The target is a transcriptional regulator of the HxlR family from Pseudomonadota.

Target sequence: MVPAKTENTNTKNAQGAFVHGRPYTKTPSGPLFTPCAPHSVLARLGDKWTILVISHLAVAPGHRLRFTVLKAGIEGITQRMLTLTLRNLERDGLLRRYQYPEVPARVEYELTDMGASMLPALEGFTLWIHENWRRIEGNRRDYDEAALEG

Starting minibinder sequence: SREEEFERLLEKFEKEPTDENLAEVLRFLIEFVEDGGDPDLAFKMLRRLFRAYMAAGLPSFYQDVLSQEEKERYFKNFLKPILNQ

Predicted starting complex, target first:
Amino acid sequence: MVPAKTENTNTKNAQGAFVHGRPYTKTPSGPLFTPCAPHSVLARLGDKWTILVISHLAVAPGHRLRFTVLKAGIEGITQRMLTLTLRNLERDGLLRRYQYPEVPARVEYELTDMGASMLPALEGFTLWIHENWRRIEGNRRDYDEAALEG
Amino acid sequence: SREEEFERLLEKFEKEPTDENLAEVLRFLIEFVEDGGDPDLAFKMLRRLFRAYMAAGLPSFYQDVLSQEEKERYFKNFLKPILNQ
């Protein structure tokens, strides 16, 4: 028996719904709720927990891991933060979730093809960090010492 | 020397950019670190390999190139130090 999935797709878009602040006015057909998507993607992908989740999935067989394995592999992450991170990645289509009706329940996460397609960019980023981190630490030290002399 | 061996392997990959030749360089770097090689030099070599990989246009750097055991060693030696501490 396939597990029941509850979706509510008939929820009316809230007309007049607001993010804190005000909607975009003065555009004849402008969106009220989702301005400029690229910067929101950039902000999400710069999140430490997002990078760690993607990295662990990347090395896993089939790019797929159980929730408990992800949590154990990411030092310092709480269950709440991992759940939020995975939900956001699922919402963006970078991974998909599998839930099985076992006892106890088993939940797994897998990178989608789109999620996997960002891995070369991520590798370039982590190698840039390795190339520069000592210089960055030195610059921080110099800055902090100059502030003390002031 | 180990640096000369790296240069030969990298040149082989640059001349013929196949998954097999990429894996050979990655394997060398993993073993270099595990055998006590200087990690800073290993990362410098890895950055050079990554640039050649990007120029070659292959779809995967290590994920579909290395065996599962080798990927775990790559993660431990080159990713975990950056990501998990």

All structures and binding outcomes described here are computational predictions, and none has been measured.

The first candidate is R47E+P59F+F75Y. In the starting binder, R47 of helix 3 lies against target L127 and E131 and hydrogen-bonds to H130. Loop residue P59 grazes target P120, and F75 of helix 4 rests on target S55, H56 and V59. Predicted affinity falls sharply, and the starting design remains the current lead. No reliable complex emerges. A glutamate beside target E131 could be repelled, although the other swaps may share the blame.

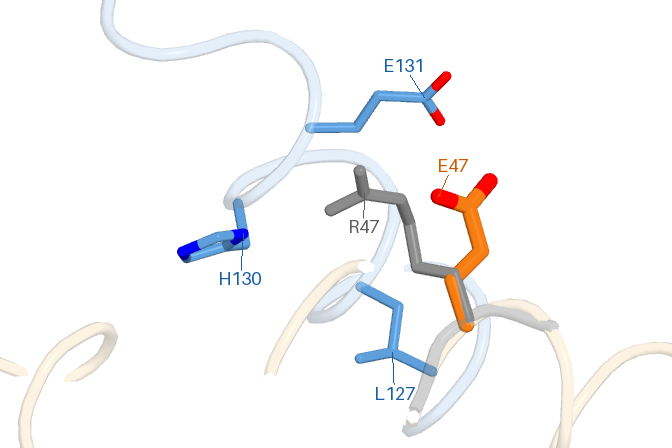
R47E overlaid on the earlier pose near target L127, H130 and E131, with the old side chain gray, the new one orange and target residues blue. Only one of the repeated predictions is pictured each time, with dashes for its possible hydrogen bonds; the text goes by what most predictions agree on, which may be fewer bonds.

F43H+F61Y alters a helix 3 phenylalanine touching target L127 and H130 and a loop phenylalanine touching target E123. The candidate ranks far worse and is dropped. Its placement on the target is uncertain. Both swaps add polarity, and histidine may cover target L127 less well than phenylalanine does.

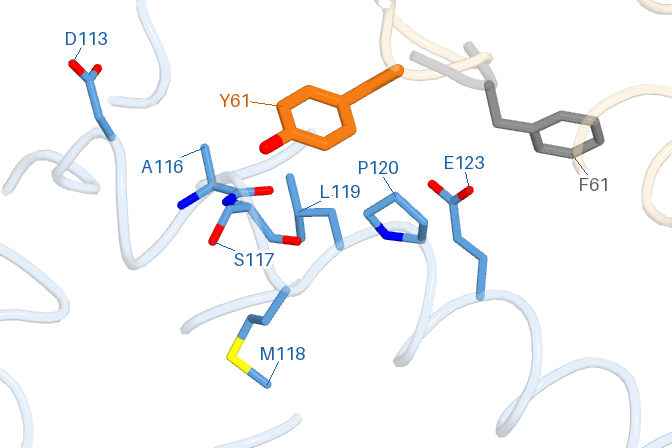
F61Y overlaid on the earlier pose, near target A116, L119, P120 and E123.

F61W+I82V enlarges the loop ring beside target E123 and shortens a helix 4 residue that meets target H130. Predicted affinity rises sharply, making this the current lead. W61 keeps the contact with target E123 and adds a hydrogen bond to it, while V82 nestles among target T126, I129 and H130. Elsewhere, binder F50 reaches target P120, Y62 reaches target A58 and D64 bonds to target H63, though R47 loses its bond to target H130. Tryptophan plausibly helps by pairing a broad ring with an NH donor, and valine may fit more snugly, but their contributions cannot be separated.

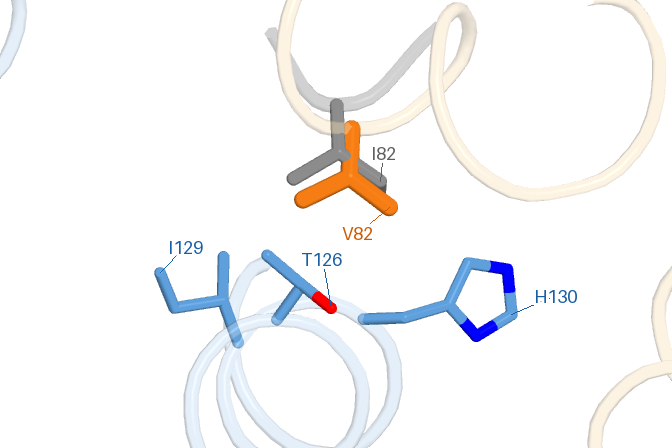
I82V beside target T126, I129 and H130.

In R8E+F50H+F75Y, R8 of helix 1 has no stable target contact, F50 of helix 3 covers target P120, E123, G124 and L127, and F75 sits on target S55, H56 and V59. This candidate ranks better and becomes the current lead. H50 hydrogen-bonds to the backbone of target P120 while still touching E123 and L127. Y75 keeps the same partners, and E8 has none. Binder W61 also gains contact with target P120, and Y74 with target E123. A ring that both packs and bonds may suit position 50, though that swap is not tested alone.

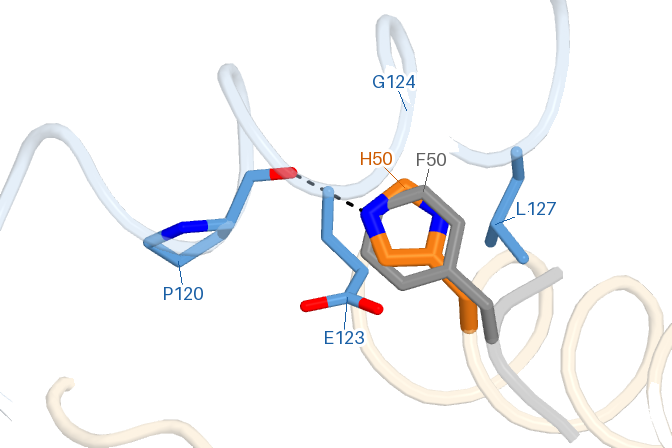
F50H among target P120, E123, G124 and L127.

R47K+H50F+Y62F changes the arginine now salt-bridged to target E131, the histidine bonded to target P120, and a loop tyrosine lying on target A58 and V59. The predicted effect is strongly negative. K47 preserves the salt bridge and F50 still packs, but the backbone bond is gone and F62 merely brushes target E123. Hydrogen bonds from binder W61 to target E123 and from Q63 to target H63 also disappear, suggesting that the removed polar groups help seat the loop.

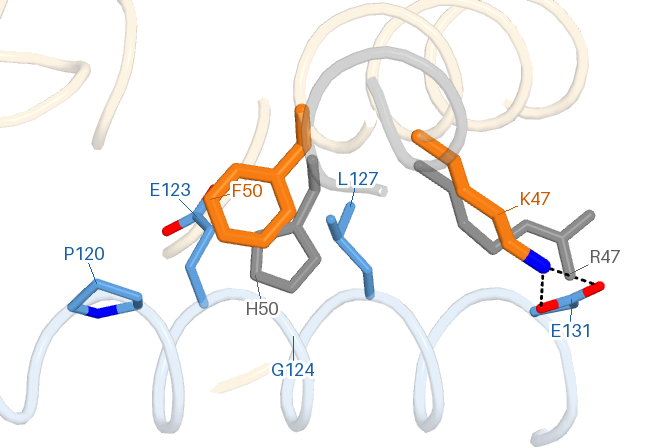
H50F and R47K with target P120, E123, G124, L127 and E131.

D64Q+K71Y+Y74E replaces hydrogen-bonding residues in the loop and helix 4. D64 bonds to target H63, K71 to the backbone of target A58 and A60, and Y74 to target E123. The candidate is expected to be a much weaker binder. It docks differently, with Q64 and Y71 lacking stable contacts and E74 just reaching target H63. The lost bonds probably help fix the binder's orientation, and target E123 may repel the new glutamate.

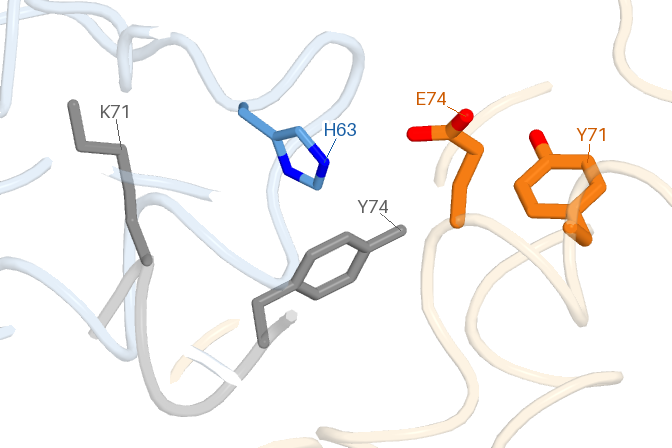
K71Y and Y74E near target H63, with the old binder overlaid on the new pose.

H50I+K71L+L83I puts aliphatic side chains where H50 and K71 bond to the target backbone, and reshapes a helix 4 leucine touching target L52. It ranks far worse than the current lead. No dependable binding arrangement is found, perhaps because neither I50 nor L71 can form side-chain hydrogen bonds.

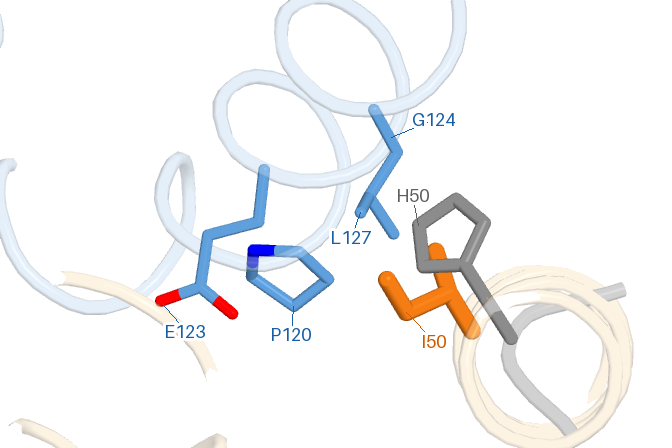
H50I with target P120, E123, G124 and L127.

E7D+N21K+G57K involves helix 1, helix 2 and a loop, at positions without lasting target contacts. Predicted affinity is essentially unchanged, and the current lead stays. The new residues also make no stable contacts, which probably explains why the added charge is tolerated.

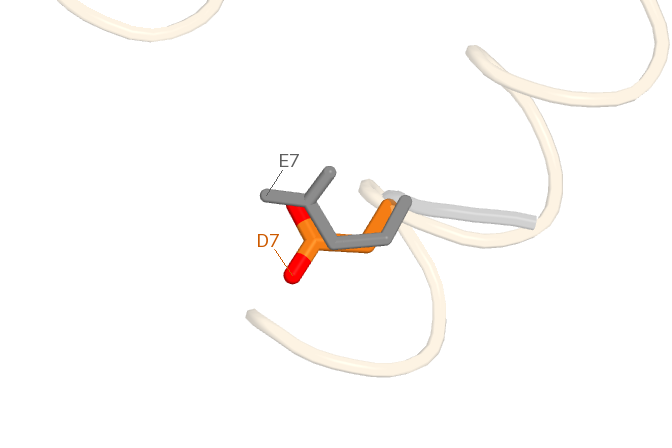
E7D, with no target residue close enough to draw.

A56G+G57K changes adjacent residues where helix 3 gives way to the loop, neither of which steadily touches the target. Predicted affinity drops steeply. Both positions remain off the interface, yet binder W61 and Q63 lose their bonds to target E123 and H63, and binder Y62 moves from target A58 to E123. Since G57K is tolerated in the preceding candidate, suspicion falls on A56G, whose flexible glycine could loosen the helix end and disturb the loop.

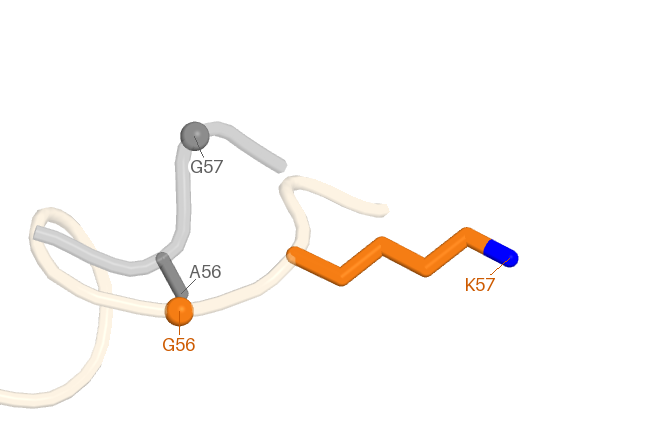
A56G and G57K, with no target residue within drawing range.

W61R+Y74F alters two aromatics that lie against target E123 and hydrogen-bond to it, with W61 also covering target P120. A much weaker binder is expected. The complex cannot be modelled with confidence. Phenylalanine lacks the bonding hydroxyl, and flexible arginine, despite its complementary charge, may be a poor substitute for a rigid indole.

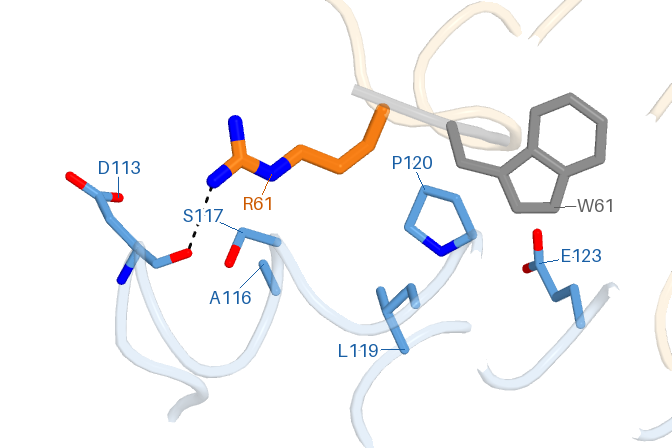
W61R near target A116, L119, P120 and E123.

G57K+S67N swaps two loop residues that have no regular partner on the target. The predicted effect is neutral, and neither swap is carried forward. K57 and N67 likewise find no partner, consistent with these positions having some freedom.

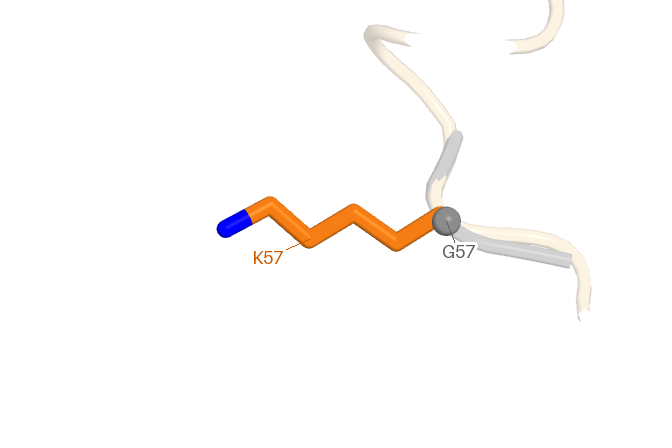
G57K, with no target residue near enough to show.

R51K+S67N combines the same loop swap with one in helix 3. R51 forms a salt bridge with target E131 in the starting design, but neither residue holds a target contact in the current lead. The candidate ranks far worse. The new side chains stay uninvolved, while binder Y62 replaces W61 in bonding to target E123 and binder Q63 loses its bond to target H63. R51K is the likelier cause, given the earlier tolerance of S67N, but its direct contacts offer no explanation.

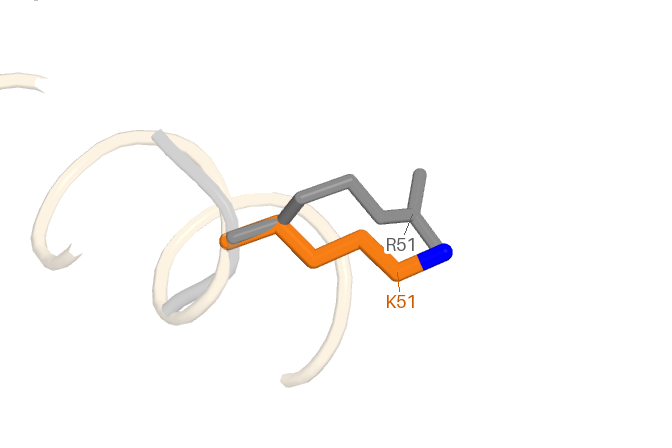
R51K, with no target residue in drawing range.

In D19N+L79T, D19 of helix 2 is off the interface and L79 of helix 4 lightly touches target E123 and T126. The predicted effect is negative. T79 grazes target S55 instead, binder L83 gains target I51, and binder Y62 loses target A58. A smaller, polar, β-branched residue may alter how helix 4 sits.

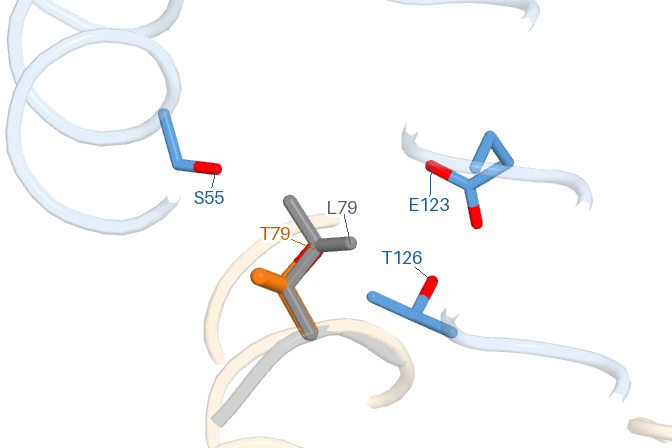
L79T with target S55, E123 and T126.

H50F+W61F restores the original phenylalanines where the current lead bonds to target P120 and E123. Predicted affinity falls substantially. Both rings still touch target E123, but neither can hydrogen-bond, and binder Y53, Y62 and Q63 lose interactions too. This supports a need for ring NH groups at one or both positions, since retaining E8, Y75 and V82 does not compensate.

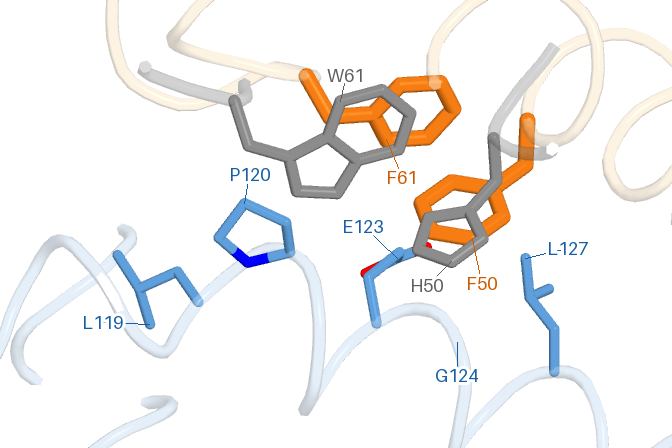
H50F and W61F with target L119, P120, E123, G124 and L127.

W61R+Q63E replaces the tryptophan on target P120 and E123, along with a loop glutamine that contacts target A58, H63 and L119 and bonds to that histidine through its own backbone. The result ranks far below the current lead. R61 turns toward target A116, bonding to its backbone and lying along S117, L119 and P120, while binder E63 only skims the glutamine's partners. The new contacts apparently cannot offset those lost, and a charge may be unwelcome between target A58 and L119.

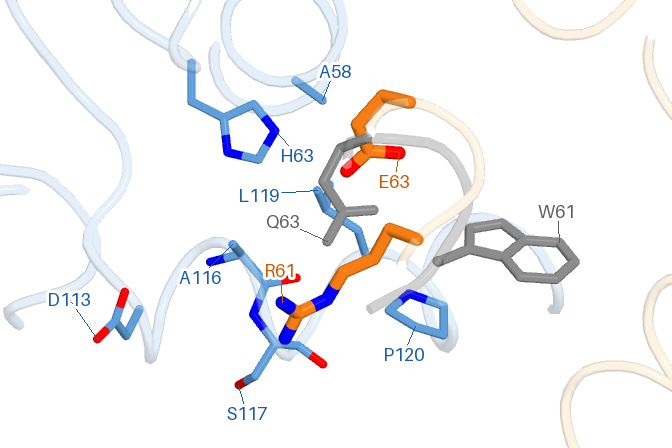
W61R and Q63E near target A58, H63, A116, L119 and P120.

R47T+Q63I changes the arginine paired with target E131 and the glutamine set among target A58, H63 and L119. The predicted effect is large and negative. T47 forms no salt bridge and scarcely reaches target L127, I63 shifts to target V59, and W61 loses its bond to target E123. Both the missing charge pair and the rearranged loop could contribute.

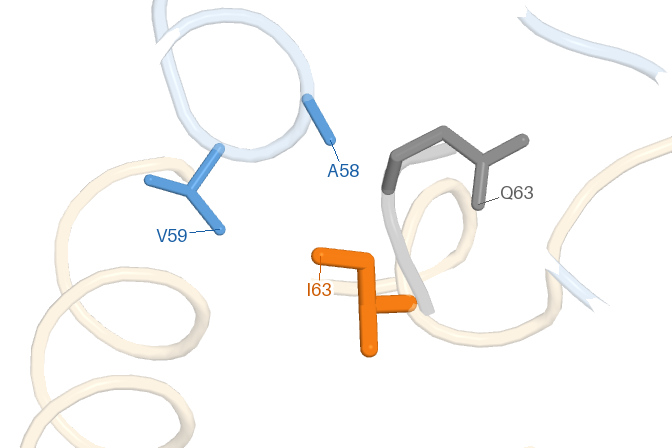
Q63I near target A58 and V59, with the old binder overlaid on the new pose.

W61Y+K71Y+N84H replaces the donors to target E123 and to the backbone of target A58 and A60, plus an unengaged residue near the binder's C-terminus. This is expected to be a far weaker binder. Y61 lies on target A116, S117 and P120, Y71 retains only the packing against target V59, and H84 brushes target H56 and G73. Although tyrosine can donate a hydrogen bond, its geometry seems unsuited to reproducing the original ones.

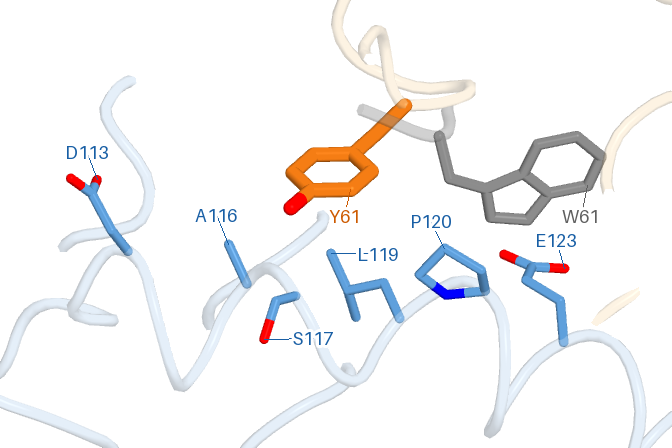
W61Y near target A116, S117, P120 and E123.

H50N+Y75D+L79H alters the histidine bonded to target P120, the tyrosine on target S55, H56 and V59, and the leucine skimming target E123 and T126. Predicted affinity falls a long way. With no trustworthy pose, the cause is uncertain, but losing the rings at 50 and 75 and placing a charge against target V59 would plausibly undermine packing.

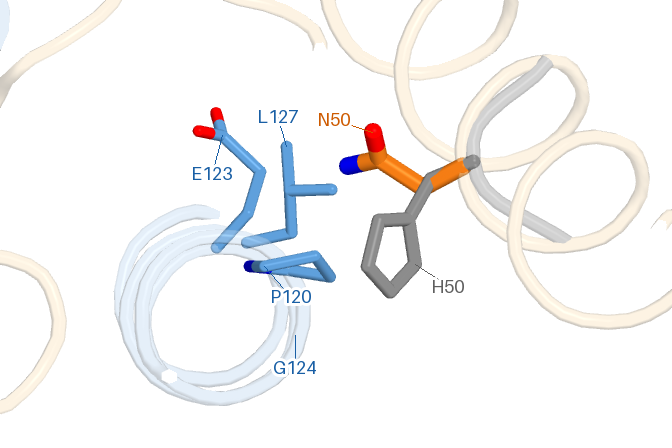
H50N overlaid on the earlier pose, with target P120, E123, G124 and L127.

The best design overall is the fourth candidate, which carries R8E+F50H+F61W+F75Y+I82V relative to the start. It ranks far better than the starting design, and its interface is predicted with confidence.

Final sequence: SREEEFEELLEKFEKEPTDENLAEVLRFLIEFVEDGGDPDLAFKMLRRLHRAYMAAGLPSWYQDVLSQEEKERYYKNFLKPVLNQ

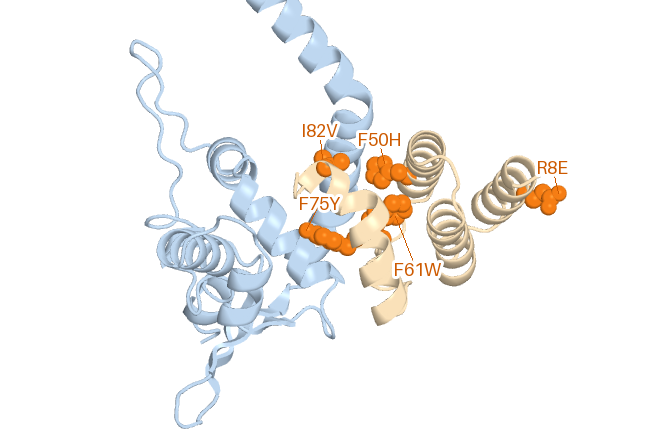
The final complex, with the target pale blue, the binder pale orange and side chains that differ from the start as orange spheres.

For this target, the predictions favor rings that both pack and hydrogen-bond around target P120 and E123, as binder H50, W61 and Y74 do. Hydrophobic contacts accompany them, with binder F43 and L46 on target L127, V82 against target T126, I129 and H130, L83 on target L52, and the aromatic Y62 and Y75 on target V59. The favored design holds the target segment from A58 to H63 through polar binder residues Q63, D64, Q68 and K71, and meets target E131 with a long, positive side chain at 47.

Because the swaps come in groups, advice on single positions is an inference. The predictions disfavor combinations that remove these hydrogen bonds, replace W61 with phenylalanine, tyrosine or arginine, or put acids at binder positions 47, 63, 74 or 75. They also favor retaining binder R51 and A56, which may support the binding loop without steadily touching the target.